The target is a DUF4116 domain-containing protein from a viral metagenome.

Target sequence: MFVKWINHDMCNRKLQLKVGLNTDTIPFNTEGDCVPSGIYYCDAKVVMTWRILDYTHLCTVEIPDDAQTVKFSKKYRSDKIIILDIPVPFEEHKMWSDIDRCKLVVTENGHSLVFVKEQTEEMCKLAVQQNGLTLKYVKHLTEEICKIAVQQNGDAFQYVKNQTDEICKLAVQKK

Starting binder: MTPDEKRIKKNIDILLKRVKKVKPNKEAIKKLRIAVDLMSGYVPKSLTKDYKKLQKELKKREKEQ

Predicted complex (target, then binder):
Amino acid sequence: MFVKWINHDMCNRKLQLKVGLNTDTIPFNTEGDCVPSGIYYCDAKVVMTWRILDYTHLCTVEIPDDAQTVKFSKKYRSDKIIILDIPVPFEEHKMWSDIDRCKLVVTENGHSLVFVKEQTEEMCKLAVQQNGLTLKYVKHLTEEICKIAVQQNGDAFQYVKNQTDEICKLAVQKK
Amino acid sequence: MTPDEKRIKKNIDILLKRVKKVKPNKEAIKKLRIAVDLMSGYVPKSLTKDYKKLQKELKKREKEQ
Repeated sequence: MFVKWINHDMCNRKLQLKVGLNTDTIPFNTEGDCVPSGIYYCDAKVVMTWRILDYTHLCTVEIPDDAQTVKFSKKYRSDKIIILDIPVPFEEHKMWSDIDRCKLVVTENGHSLVFVKEQTEEMCKLAVQQNGLTLKYVKHLTEEICKIAVQQNGDAFQYVKNQTDEICKLAVQKK
Repeated sequence: MTPDEKRIKKNIDILLKRVKKVKPNKEAIKKLRIAVDLMSGYVPKSLTKDYKKLQKELKKREKEQ
């Protein structure tokens, strides 16, 4: 799934975008990053890397088979894109209800767990392994998730509700 | 400064302004905390000082509620 950061007005720099096919008005340059030619988008799994606070909405994007595309490490630009839907506030995008996609997003940035509609135990473990303080976003605490979080960062103990002797010991041992 | 670093710096500055102006409201401050925490994964070393200043100001607002 490809997504694009945008606003309700669908303005992309100086290009007015619309639902459906969009073609850039500048001759496409096949080289360079952050050049004026091309329409930028990313895989949904890296959406939080490209969060621009000036843009509050997401739309779903497809790329026409005849599009010219340049791929970067964590983003793309193409001379044309298809916008499939009206932009919504990013927290309301359908990607946050897709379990398999959310696993990829949380793997990329564990703080993204806060936006996941249906948290799995695997997602929660992935998040707290990266940063134990993400325990504050876990909806259904388990002893194992709490242990992993406290092992990663002893300060995560403040978010443990069922403070067993083992978890208390782990929190004291972490410096 | 790279274009990506300029964007990250702009975002830090936007959030700092919002944190300084936020009214004492648990929900508003929680939303700011989420936004600040999400940045921790991609703040470059050149912006560590700016990010720490943002963290300090947000902690101050969190204590006031």

Every structure and effect described here comes from comparing computed models, not from measurement.

How would S40L change the interaction with the target? Prediction: it would weaken it. The binder's S40, on helix 2, only grazes the target's H111. With leucine there, the model cannot place the binder reliably, perhaps because a bulky, greasy side chain fits poorly beside the histidine.

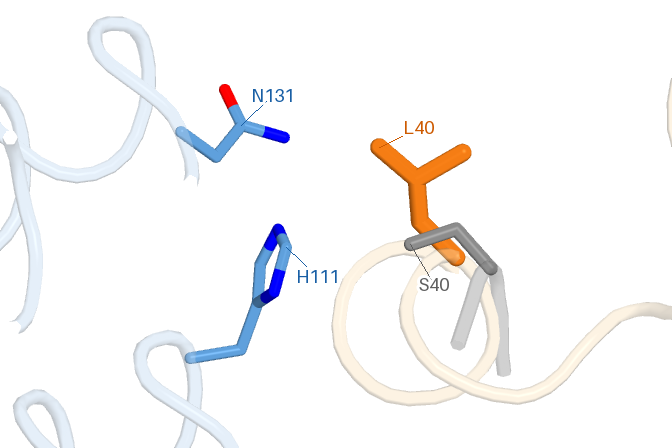
S40L near the target's H111 and N131, with the old side chain in gray, the new one in orange and target residues in blue. These views use one predicted model apiece and draw its polar contacts as dashes; the description keeps to bonds found in a majority of the models.

Does the binder bind better with D37R? Prediction: no, far worse. D37, on helix 2, rests against the target's H111, forms a salt bridge with its K136 and hydrogen-bonds to its Y137. Arginine puts a positive charge beside that lysine, which probably explains why no dependable pose emerges.

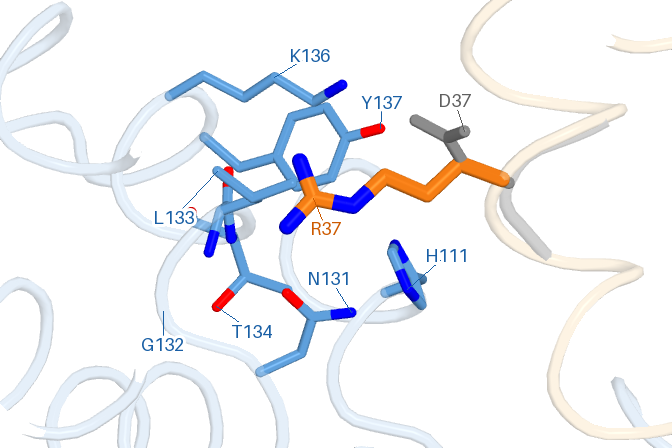
D37R laid onto the baseline's pose, with the target's H111, K136 and Y137.

What impact does N11L have on binding? Prediction: negative, most likely. N11, on helix 1, hydrogen-bonds to the target's backbone at R51 and L53 and leans on L53. A leucine side chain cannot make those bonds, and the binder's placement becomes uncertain.

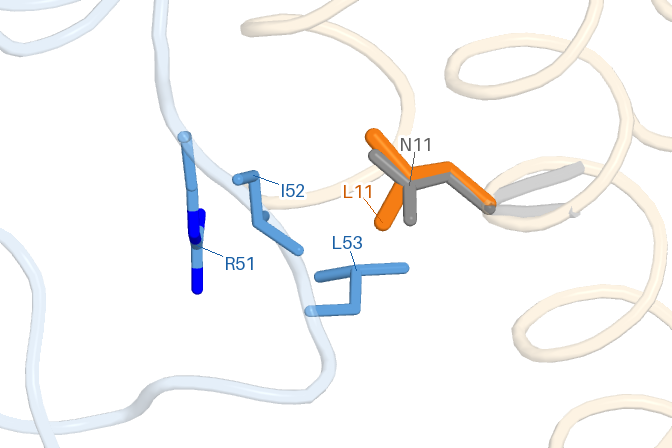
N11L laid onto the baseline's pose, beside the target's R51, I52 and L53.

Is binding preserved with A35G and L38V? Prediction: preserved and improved. On helix 2, glycine gives up A35's faint contact with the target's R51. V38 keeps the leucine's contacts, nestling against the target's M48, H111 and F115 with a backbone hydrogen bond to N109. The binder's R7 also gains a bond to the target's T49 backbone. Smaller side chains may let the binder settle differently, though neither mutation can be credited alone. This pair becomes the baseline.

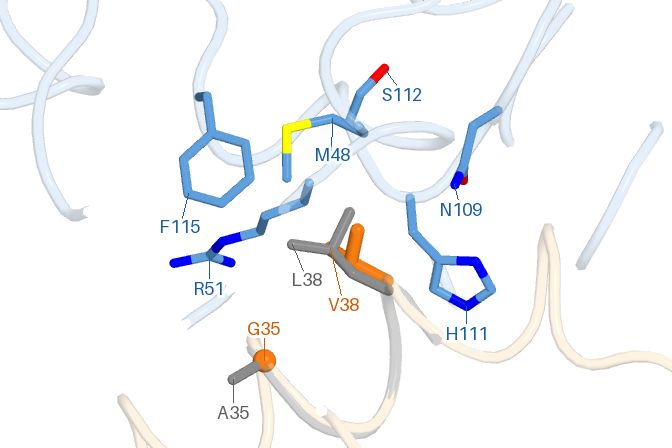
L38V and A35G among the target's M48, R51, N109, H111 and F115.

How would D4A and L15F change the interaction? Prediction: they would weaken it. On helix 1, alanine loses D4's salt bridge with the target's K75 and its contact with W50. F15 meets the target's L53, as leucine did, but the binder's R7 loses its bonds to the target's backbone and N11 shifts its packing from L53 to I52. Either mutation could be responsible.

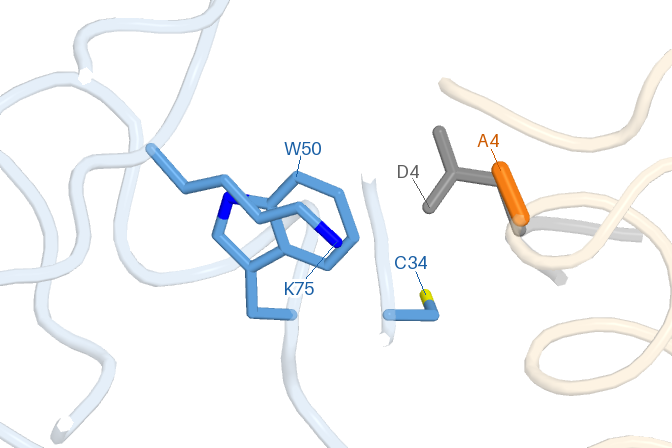
D4A beside the target's C34, W50 and K75.

Does the binder bind better with L15F and D37N? Prediction: no, far worse. The model finds no convincing arrangement. L15F still allowed one in the previous step, so suspicion falls on D37N, which keeps aspartate's shape but lacks the charge to pair with the target's K136.

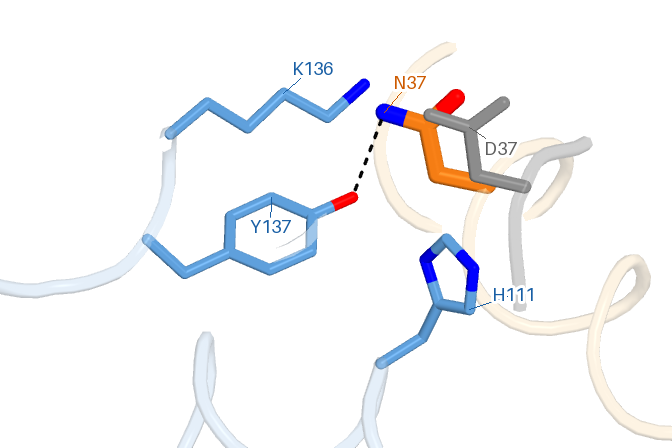
D37N with the target's H111, K136 and Y137.

How would you describe the impact of R18K and V38M on binding? Prediction: negligible, most likely. R18, on helix 1, only brushes the target's L53, and lysine makes no lasting contact. M38 keeps all of valine's partners, although the binder's D37 loses its hydrogen bond to the target's Y137. Position 38 seems to accept several hydrophobic shapes. The baseline keeps R18 and V38.

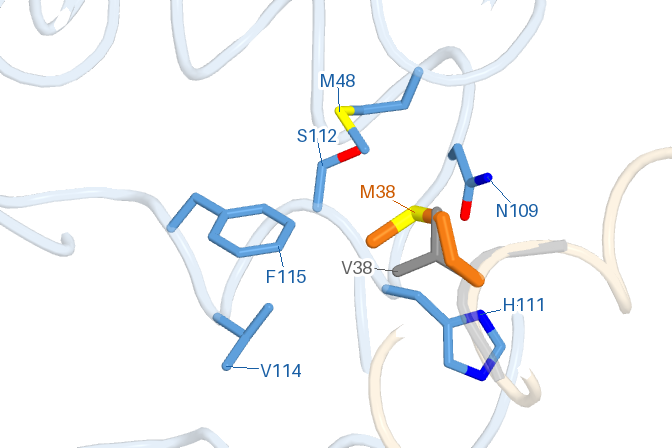
V38M among the target's M48, N109, H111 and F115.

Is binding preserved in the variant with I8V and I14L? Prediction: yes, and improved. Both sit on helix 1. Position 8 stays clear of the target either way, and L14 lies against the target's L53 as isoleucine did. The binder's R33 also ends up near the target's like-charged K136. These contacts do not explain the gain, but both mutations join the baseline.

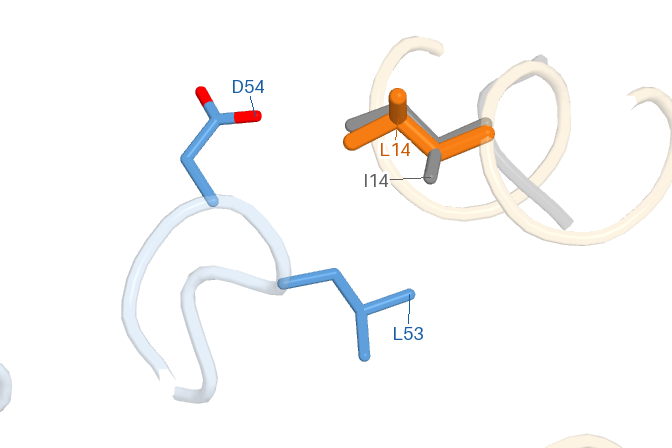
I14L next to the target's L53 and D54.

What would K10F do to the interaction? Prediction: it would weaken it. K10, on helix 1, forms a salt bridge with the target's D54. Phenylalanine instead lies against I52 and D54, and a ring beside a carboxylate is apparently a poor substitute for a charge pair.

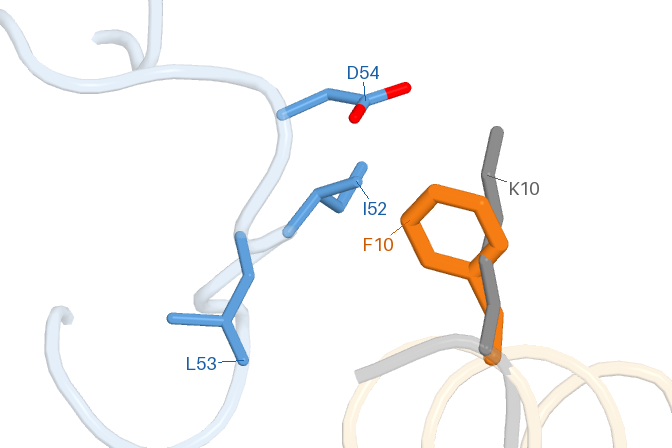
K10F with the target's I52, L53 and D54.

Do R7E and L14F make the binder bind better? Prediction: no, much worse. R7, on helix 1, hydrogen-bonds to the target's T49 and R51 backbone while lying along W50 and I52. Glutamate is shorter and cannot donate those bonds, and F14 may crowd the target's L53. The pose becomes unreliable, leaving their shares of the loss unclear.

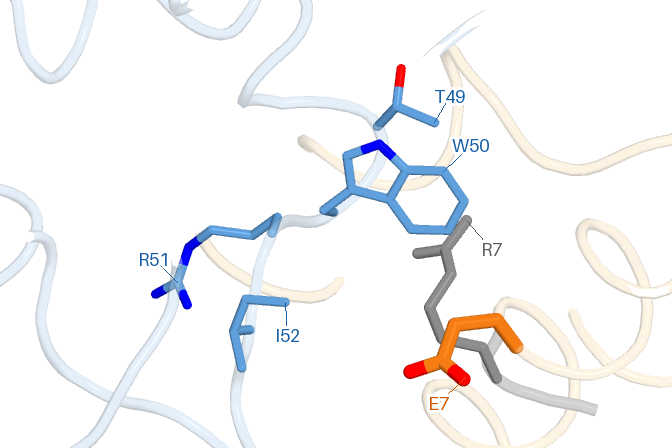
R7E near the target's T49, W50, R51 and I52.

How do D37G and S40A affect binding? Prediction: very negatively, most likely. Glycine removes the side chain that engages the target's H111, K136 and Y137, and can loosen a helix. Alanine removes the hydroxyl of S40, which in this baseline hydrogen-bonds to H111. With both gone, the model cannot settle on a placement.

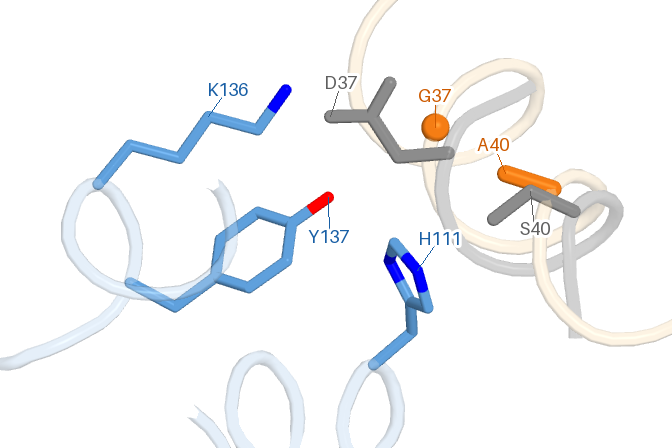
D37G and S40A opposite the target's H111, K136 and Y137.

Is binding preserved with G35D? Prediction: preserved and improved. Glycine hardly reaches the target's R51, whereas aspartate forms a salt bridge with it. That new pair plausibly outweighs the lost contact between the binder's Y42 and the target's M48. D35 enters the baseline.

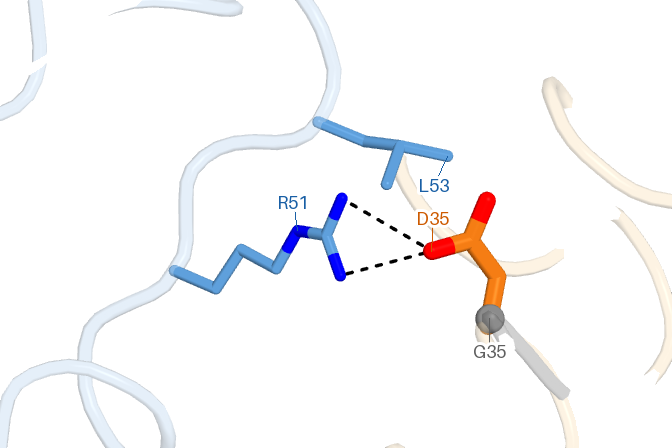
G35D beside the target's R51 and L53.

How would L14K and D35L change the interaction? Prediction: they would weaken it greatly. K14 gains a salt bridge with the target's D54 but gives up leucine's packing against L53. L35 still touches the target's R51, without the charge pairing. The binder's R7 also loses both bonds to the target's backbone, and D4 leaves the target's W50. One new salt bridge does not appear to offset all this.

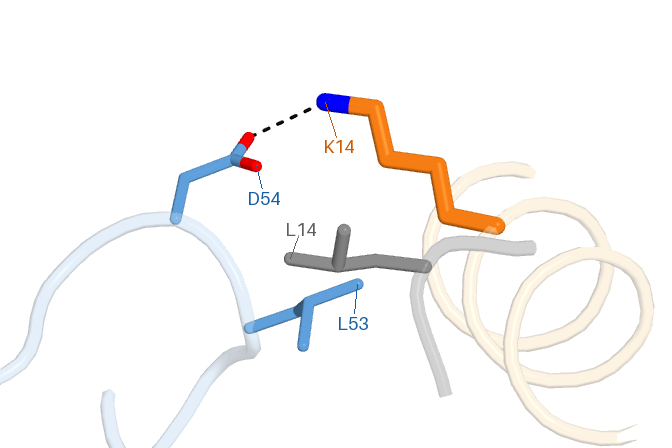
L14K with the target's L53 and D54.

Does the binder bind better with N11I and I34R? Prediction: no, far worse. Isoleucine cannot supply N11's hydrogen bonds to the target's backbone. The binder's I34, on helix 2, sits against the target's V114, F115 and Y137, a hydrophobic patch ill suited to a charged arginine. Either could explain why no trustworthy pose remains.

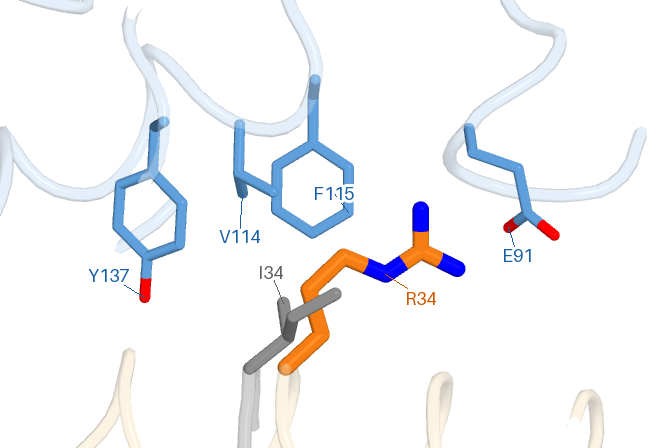
I34R with the target's E91, V114, F115 and Y137.

What is the impact of P3V and I34Q on binding? Prediction: strongly negative, most likely. At the start of helix 1, valine keeps proline's contact with the target's C34. The binder's polar Q34 retains only the target's V114, losing F115 and Y137, while D37 loses its backbone bond to H111 and its packing against Y137. The contacts point toward I34Q, though P3V may contribute.

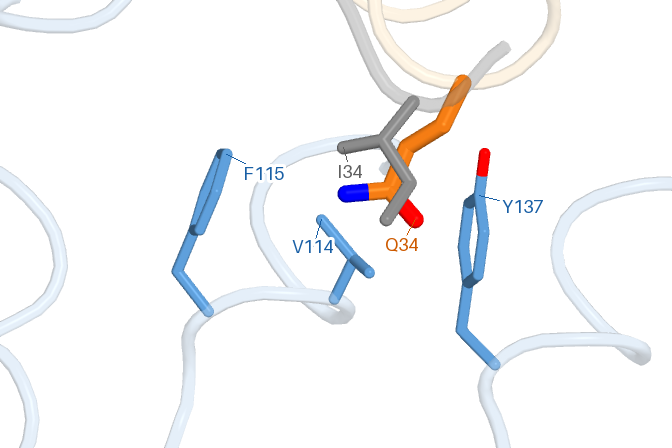
I34Q against the target's V114, F115 and Y137.

Is binding preserved in the I34T variant? Prediction: no, it's reduced. Threonine is branched like isoleucine but smaller and more polar. It reaches the target's V114 and F115 but not Y137, and the binder's D37 loses the same contacts as in the previous step. A full-sized hydrophobic residue here seems to help seat its neighbor too.

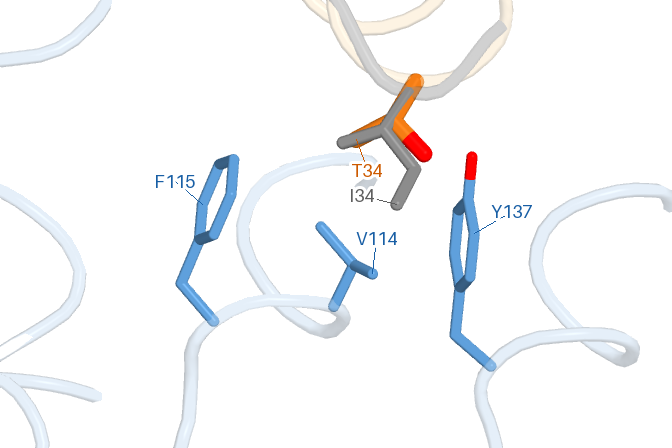
I34T against the target's V114, F115 and Y137.

How would R7A and D37N change the interaction? Prediction: they would weaken it sharply. Alanine removes R7's reach to the target's T49 through I52, and asparagine removes the charge facing the target's K136. With an apparent anchor compromised on each helix, the binder's position is left unresolved.

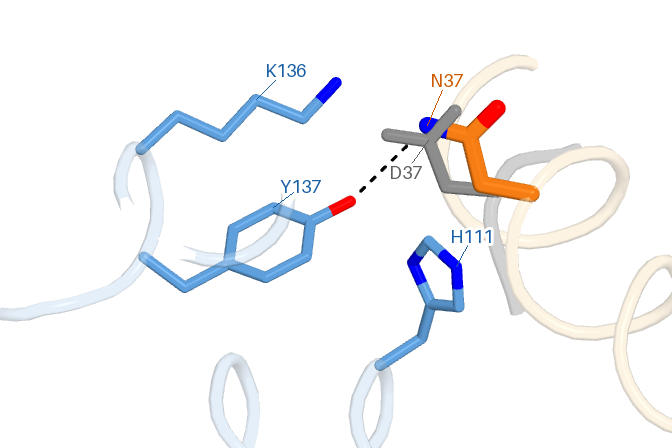
D37N facing the target's H111, K136 and Y137.

Does the binder bind better with L15F alone? Prediction: no, worse. Phenylalanine keeps leucine's contact with the target's L53, but the binder's R7 loses its bond to the target's R51 backbone, K10 loses its salt bridge with D54, and N11 again packs against I52 instead of L53. The larger ring probably nudges helix 1 out of place, so L15 stays.

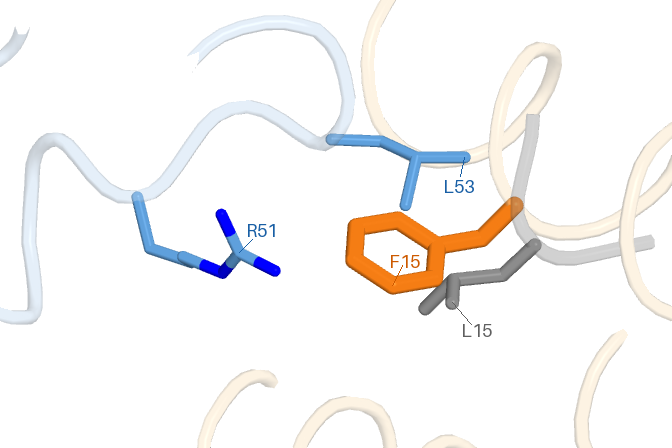
L15F near the target's R51 and L53.

The best design carries I8V, I14L, A35D (by way of glycine) and L38V. It is predicted to bind far better than the start, with a confidently modelled interface.

Final binder: MTPDEKRVKKNIDLLLKRVKKVKPNKEAIKKLRIDVDVMSGYVPKSLTKDYKKLQKELKKREKEQ

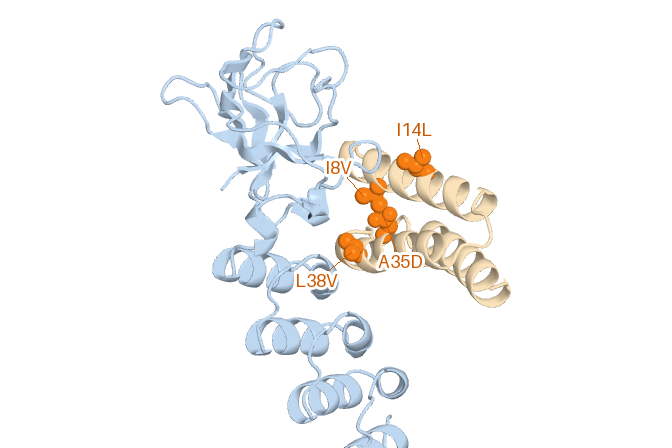
The final complex, with the target in pale blue, the binder in pale orange and side chains that differ from the start as orange spheres.

On helix 1, the predictions favor R7 and N11 for hydrogen bonds to the target's backbone between T49 and L53, lysine at 10 for the target's D54, and leucines at 14 and 15 against its L53. D4 pairs with the target's K75, though its contribution was never isolated.

On helix 2, they favor aspartate at 37 for the target's K136 and Y137, and another at 35 for its R51. The target's hydrophobic surface around M48, V114 and F115 suits isoleucine at 34 and a nonpolar residue such as valine at 38, while a small, polar serine at 40 suits its H111.

The predictions argue against replacing D37, since every variant that did so fared far worse. They also disfavor polar or charged residues at 34, an aromatic ring at 15, and trading the polar side chains at 10, 11 or 40 for greasy ones.